Q: What is the target?

A: It is SdhE, an FAD assembly factor from Enterobacterales.

Q: The target sequence is MKNNEKSRILWACRRGMLELDIIIMRFFKKKYDHISYHQQKLFIELLKCDDIDLFNWIINRHKPQNIKLQHIIQLIHQNNSLYYI

The starting design, an 86-residue minibinder, is SNYKLNAFFILKREGKDYYMIVREIKQDKKGKMDIKAKEILLPKAKSEKDLMKIFIDIGKKIAKEIAKEYGIKLKELNVIFLIEEN

Where does it sit?

A: The site is mainly helical, taking in target L18, E19, I22, I23, R26, K30, D51, I52, F55, N56, I59 and N60, with loop residues M17, H62, Y83, Y84 and I85. All structures and binding outcomes here are computed estimates, and none has been measured.

Q: Each step mutates the template, the best design so far. What does M33F do in the binder's third strand?

A: It is predicted to strengthen binding, and the mutant becomes the template. Methionine packs against target M17 and F55; phenylalanine keeps both and also reaches D51 and I52. The broad, rigid ring probably fills this largely hydrophobic patch more fully. Elsewhere, binder I25 gains target M17, while binder K4 slips off target N60.

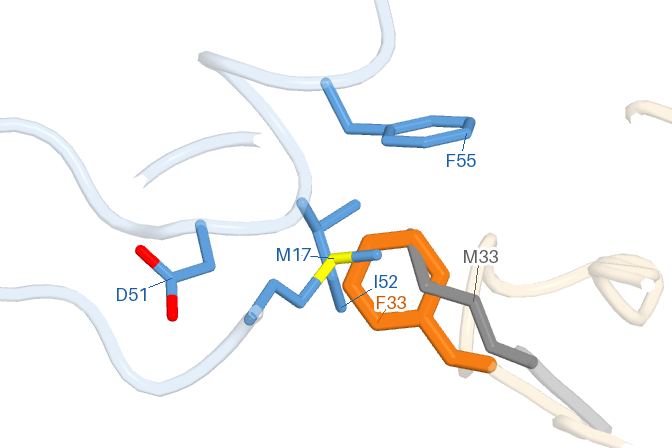
M33F beside target M17, D51, I52 and F55, with the old side chain gray, the new one orange and target residues blue. These views use one predicted model apiece and draw its polar contacts as dashes; a bond that most other predictions lack is treated as absent in the text.

Q: What about K4P with E84L, both in binder loops?

A: Predicted affinity rises, so both mutations join the template. P4 rests on target N60, where lysine had no steady contact, and binder N2 gains a backbone hydrogen bond to target H62. L84 lies against target I22, as glutamate did. Proline may steady its loop, and leucine plausibly suits a nonpolar neighbor, but their contributions cannot be separated.

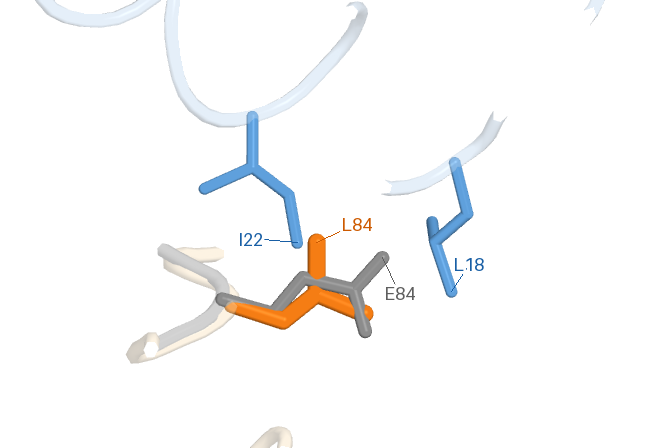
E84L with target L18 and I22.

Q: How does Q27E fare in the second strand?

A: It is predicted to weaken binding, and the template stays. Glutamine lies against target F55 and hydrogen-bonds to N56 and N60, whereas glutamate keeps only the N56 bond. An amide both donates and accepts hydrogen bonds, so a charged group that only accepts may fit less well.

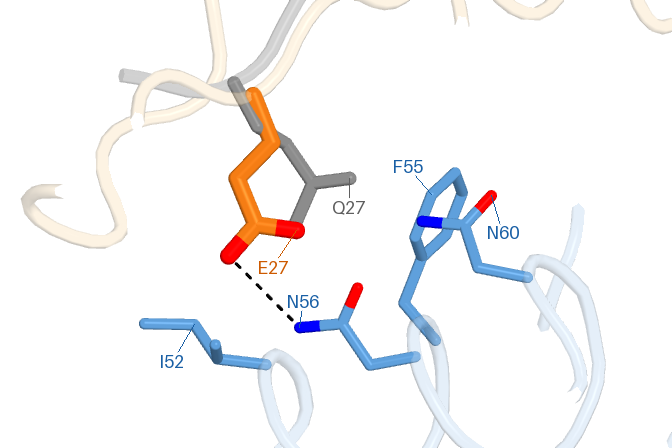
Q27E among target I52, F55, N56 and N60.

Q: And F8Y, in the first strand, together with Q27V?

A: The pair is predicted to be severely damaging and is dropped. In the template, binder F8 nestles against target E19, F55 and I59. Tyrosine adds a hydroxyl there, and valine cannot make Q27's side-chain hydrogen bonds. The mutant has no reliable modelled placement, however, so new contacts cannot be read and neither mutation can be singled out.

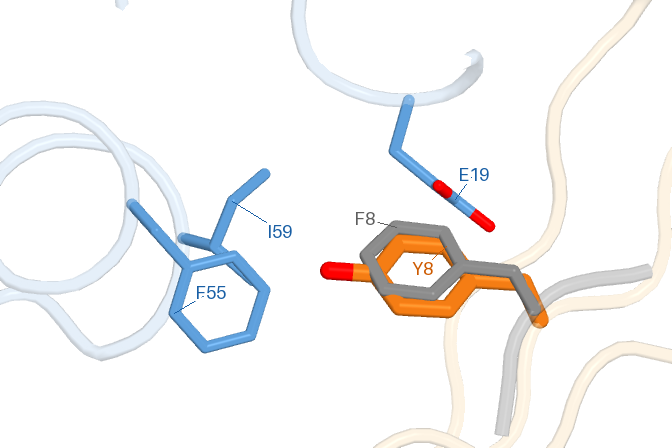
F8Y with target E19, F55 and I59.

Q: What comes of I21W, in the second strand, with F33I?

A: This version is inferior by the score and is not kept. W21 touches target L18 just as isoleucine did, but I33 retains only target I52, giving up M17, D51 and F55. The smaller side chain probably underfills the patch, though the tryptophan may also contribute.

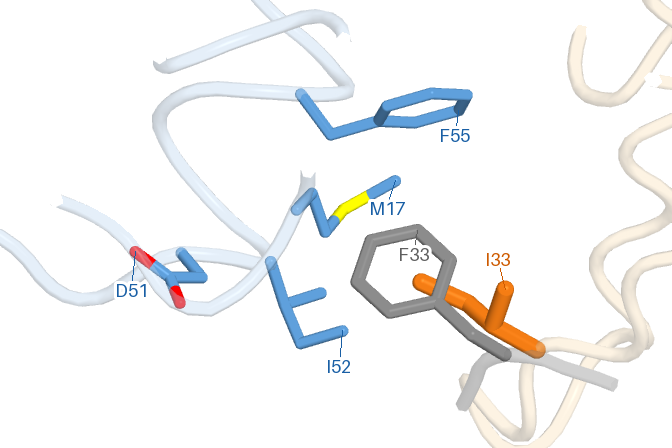
F33I with target M17, D51, I52 and F55.

Q: Suppose the binder takes N78S, in the fourth strand, and L84Y?

A: They are predicted to be tolerated, with no gain to carry forward. N78 only grazes target I59 and N60, and serine makes no steady contact. Y84 takes over leucine's packing on target I22, which suggests room for a ring. Binder Q27 loses its hydrogen bond to target N56 at no evident cost.

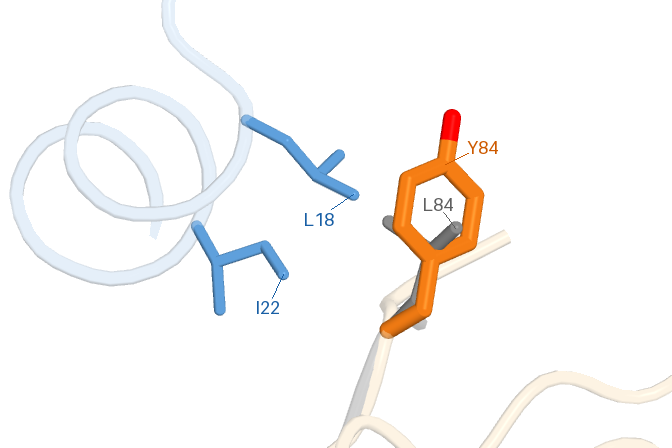
L84Y near target L18 and I22.

Q: What happens with K32L in the third strand?

A: Predicted affinity falls sharply, and lysine stays. K32 hardly meets target I52, whereas leucine packs against target M17 and F55. Meanwhile binder Y3, I21 and Q27 lose their packing on target N56, L18 and F55, respectively. Leucine may draw the binder into a poorer position, so an added hydrophobic contact need not help.

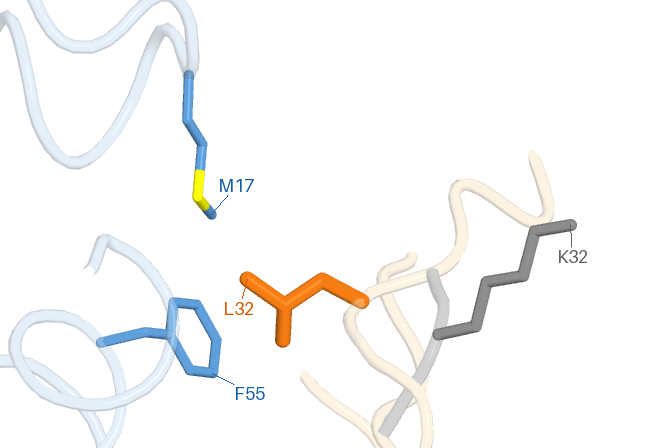
K32L with target M17 and F55, the old binder overlaid on the new pose.

Q: And K32R alongside the loop mutation E85D?

A: Predicted affinity is essentially unchanged, as is the template. Arginine brushes target I52 as lysine does, and aspartate preserves the salt bridge from binder position 85 to target R26. Both mutations conserve charge, which probably explains the tolerance.

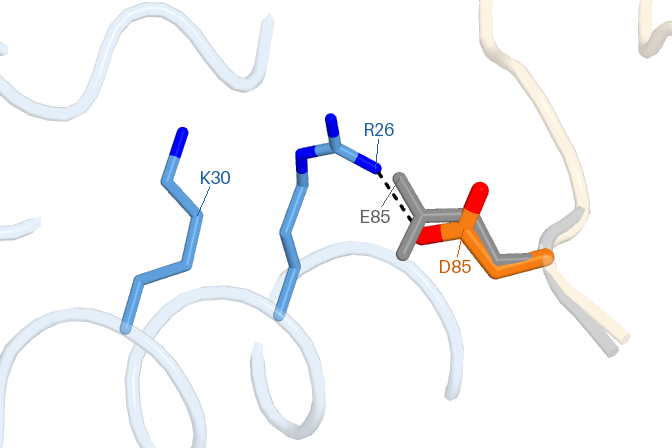
E85D with target R26 and K30.

Q: What does K38R do, further along the third strand?

A: It is predicted to be neutral and is not adopted. Neither side chain has a lasting contact with the target, so this exchange of positive residues has little to alter at the interface.

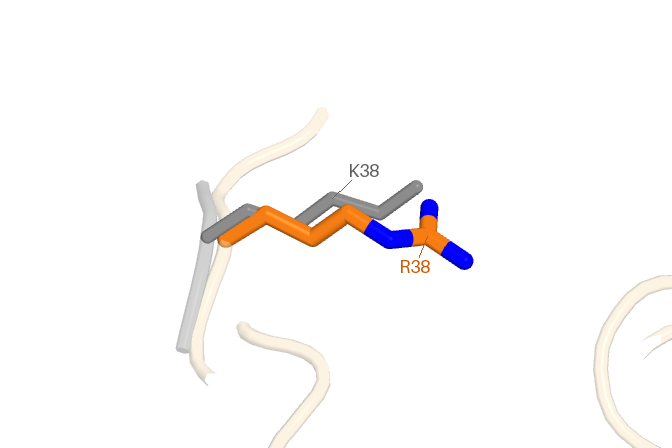
K38R, with no target residue close enough to draw.

Q: How about N78P?

A: The score is about level, so the template stands. Proline gives up asparagine's glancing contact with target I59 and N60, and binder I21 leaves target L18. Proline often disrupts strands, but as with serine, this peripheral position seems permissive.

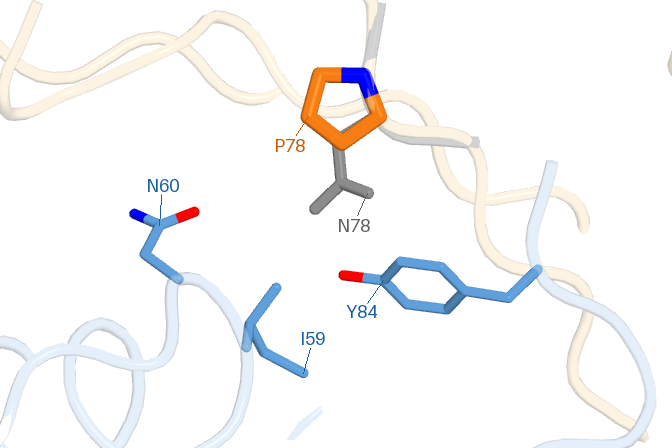
N78P with target I59, N60 and Y84.

Q: What follows from Q27R plus E85M?

A: They are expected to reduce affinity greatly and are discarded. Like glutamate, R27 bonds to target N56 but loses F55 and N60. M85 merely skims target R26, having no charge for a salt bridge. Either loss, or both, could be responsible.

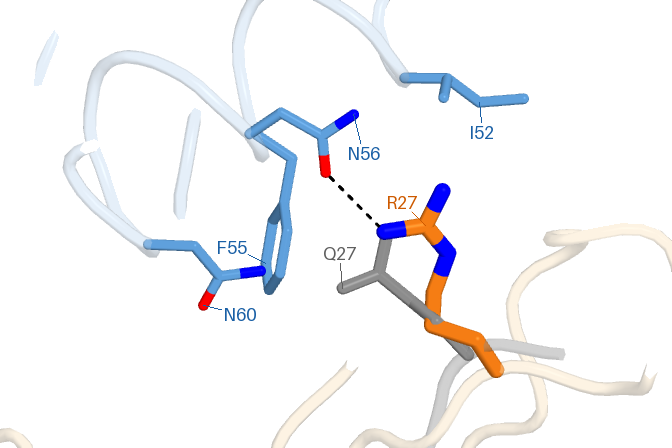
Q27R among target I52, F55, N56 and N60.

Q: And K60Y, in the binder's helix?

A: It is predicted to be tolerated, without displacing the template. Lysine has no steady partner, while tyrosine leans on I85 at the target's C-terminus. A contact with a possibly mobile chain end may be worth little.

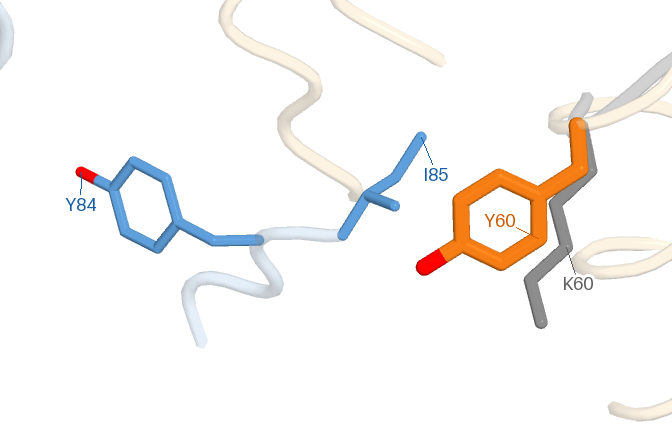
K60Y near target Y84 and I85.

Q: What is the effect of F81L in the fourth strand?

A: Predicted binding hardly shifts, and F81 remains. Phenylalanine only just reaches target Y83; L81 packs against it and forms a backbone-to-backbone hydrogen bond with it. Binder I83, however, loses its backbone hydrogen bond to target R26, so gain and loss may cancel.

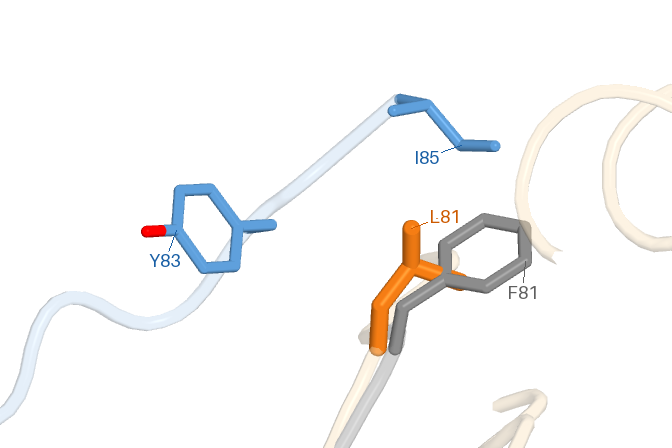
F81L with target Y83 and I85.

Q: How does N6Y turn out in the first strand?

A: It is predicted to weaken binding greatly and is set aside. Asparagine packs on target F55 and hydrogen-bonds to N60; tyrosine does both and adds packing on N60. Yet binder N2 and Y3 lose target H62, and Y3 also leaves N56. The bulky ring may push the binder's N-terminal loop away.

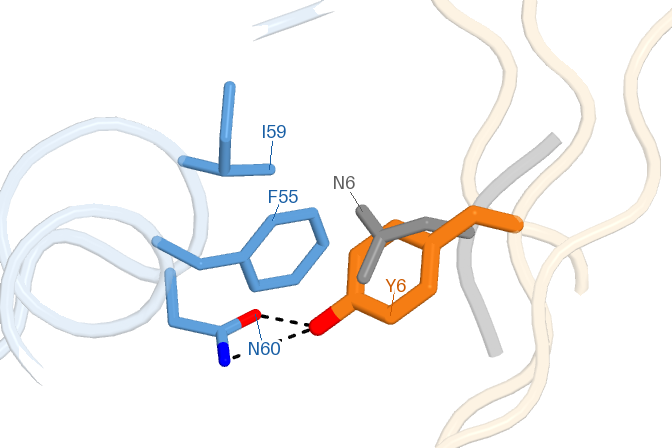
N6Y with target F55, I59 and N60.

Q: What about R23F in the second strand?

A: This is predicted to be highly damaging, so arginine stays. Binder R23 lies along target L18 and E19 and forms a salt bridge with E19. The mutant cannot be placed on the target with confidence. Phenylalanine would leave that acid without its positive partner, a likely cause.

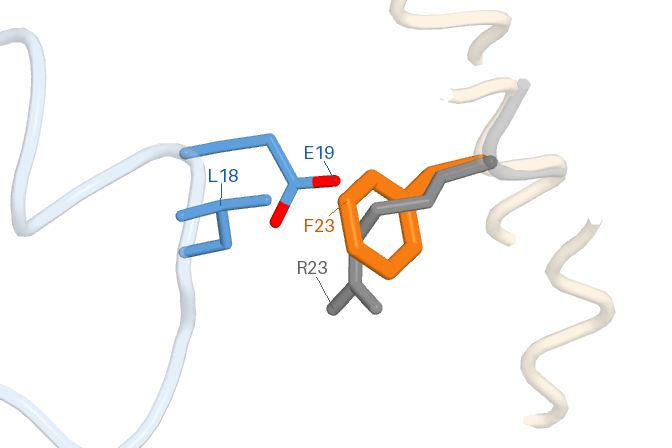
R23F with target L18 and E19, the variant overlaid on the earlier design's pose.

Q: And F33Y?

A: Predicted affinity falls, and the template keeps phenylalanine. Tyrosine retains target M17 and F55 and hydrogen-bonds to the D51 backbone, but loses packing on D51 and I52. Binder Y3, I21 and I83 also lose contacts. Accommodating the hydroxyl may shift the ring at a cost the new bond does not repay.

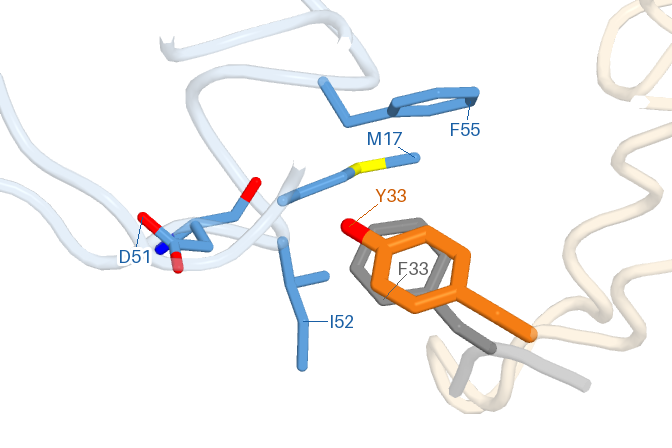
F33Y with target M17, D51, I52 and F55.

Q: What does F8Y do when paired with E85N?

A: The mutant is far inferior by the score and is not retained. Y8 keeps phenylalanine's contacts with target E19, F55 and I59, but neutral N85 loses the salt bridge to target R26, and binder L82 comes off target I23. The missing charge or a poorly accommodated hydroxyl could explain it; neither is tested alone.

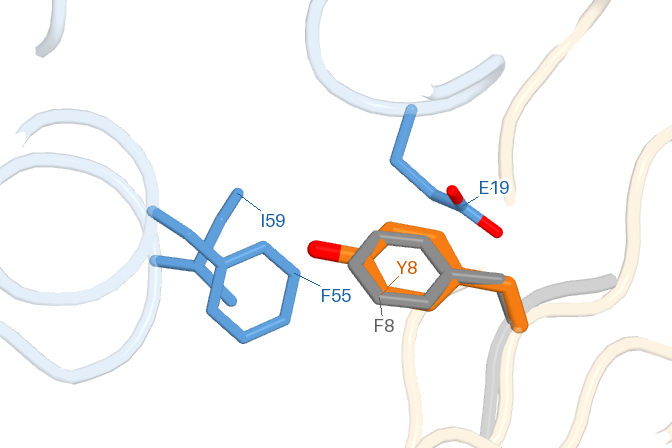
F8Y against target E19, F55 and I59.

Q: How does N6V compare?

A: It is expected to reduce affinity steeply, so N6 stays. Valine packs on target F55 and I59 but cannot make the hydrogen bond to N60, and binder L82 loses target E19. Since tyrosine keeps that bond and also fares badly, the position seems to need both compactness and polarity.

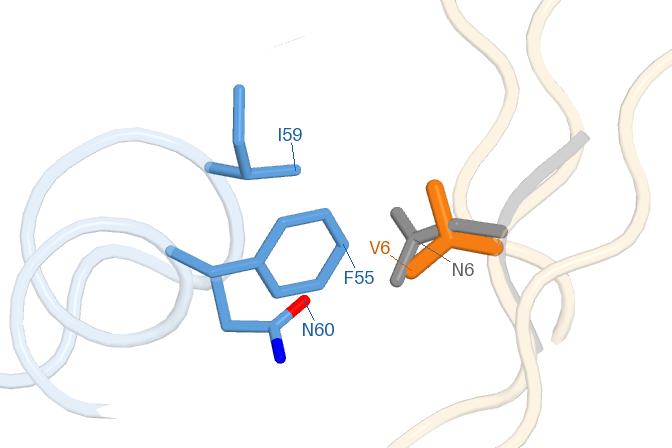
N6V with target F55, I59 and N60.

Q: And I10Q, in the first strand, with F81Y?

A: Predicted binding is much weaker, and neither is kept. Binder I10 packs against target L18 and I22, which glutamine scarcely reaches. Y81, like phenylalanine, only grazes target Y83. Binder I21 loses target L18, and binder L82 loses target E19 and I23. A polar group loosening this hydrophobic cluster is the likelier cause, though the pairing leaves that unproven.

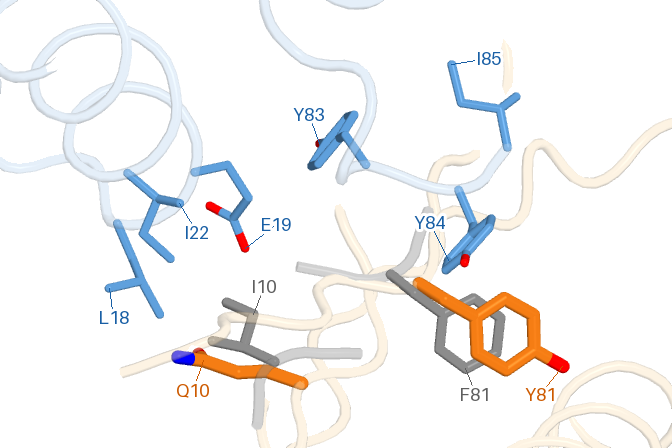
F81Y and I10Q with target L18, E19, I22, Y83, Y84 and I85.

Q: Which design is best overall?

A: The one carrying M33F, K4P and E84L. It is far superior to the start by the score, and its interface is predicted with confidence. Its sequence is SNYPLNAFFILKREGKDYYMIVREIKQDKKGKFDIKAKEILLPKAKSEKDLMKIFIDIGKKIAKEIAKEYGIKLKELNVIFLILEN

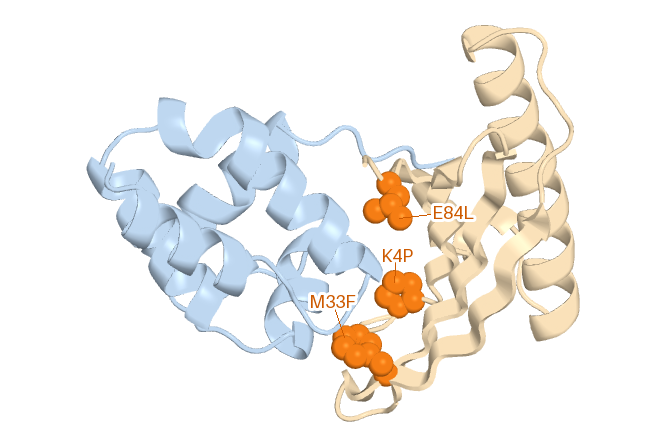
The final complex, with the target pale blue, the binder pale orange and side chains that differ from the start as orange spheres.

Q: What does this target want from a binder?

A: The predictions favor nonpolar packing framed by well-matched polar groups. Around target F55, they favor phenylalanine at binder position 33, with F8 and I25 alongside. Binder I10, L82 and L84 cover the target surface around I22, and P4 rests on target N60, though these are not assessed singly.

For polar contacts, they favor compact N6 and neutral Q27 facing target N56 and N60, and positive R23 against target E19. An acid at binder position 85 also appears useful opposite target R26, although that evidence comes from paired mutations.

They disfavor replacing those polar partners with hydrophobic or differently charged residues, adding a hydroxyl to F33, or putting leucine at position 32. Mutations that shrink F33, hydroxylate F8 or make I10 polar also look risky, though each is seen only in combination. Binder positions 38, 60, 78 and 81 accept the single substitutions tried, with no predicted gain.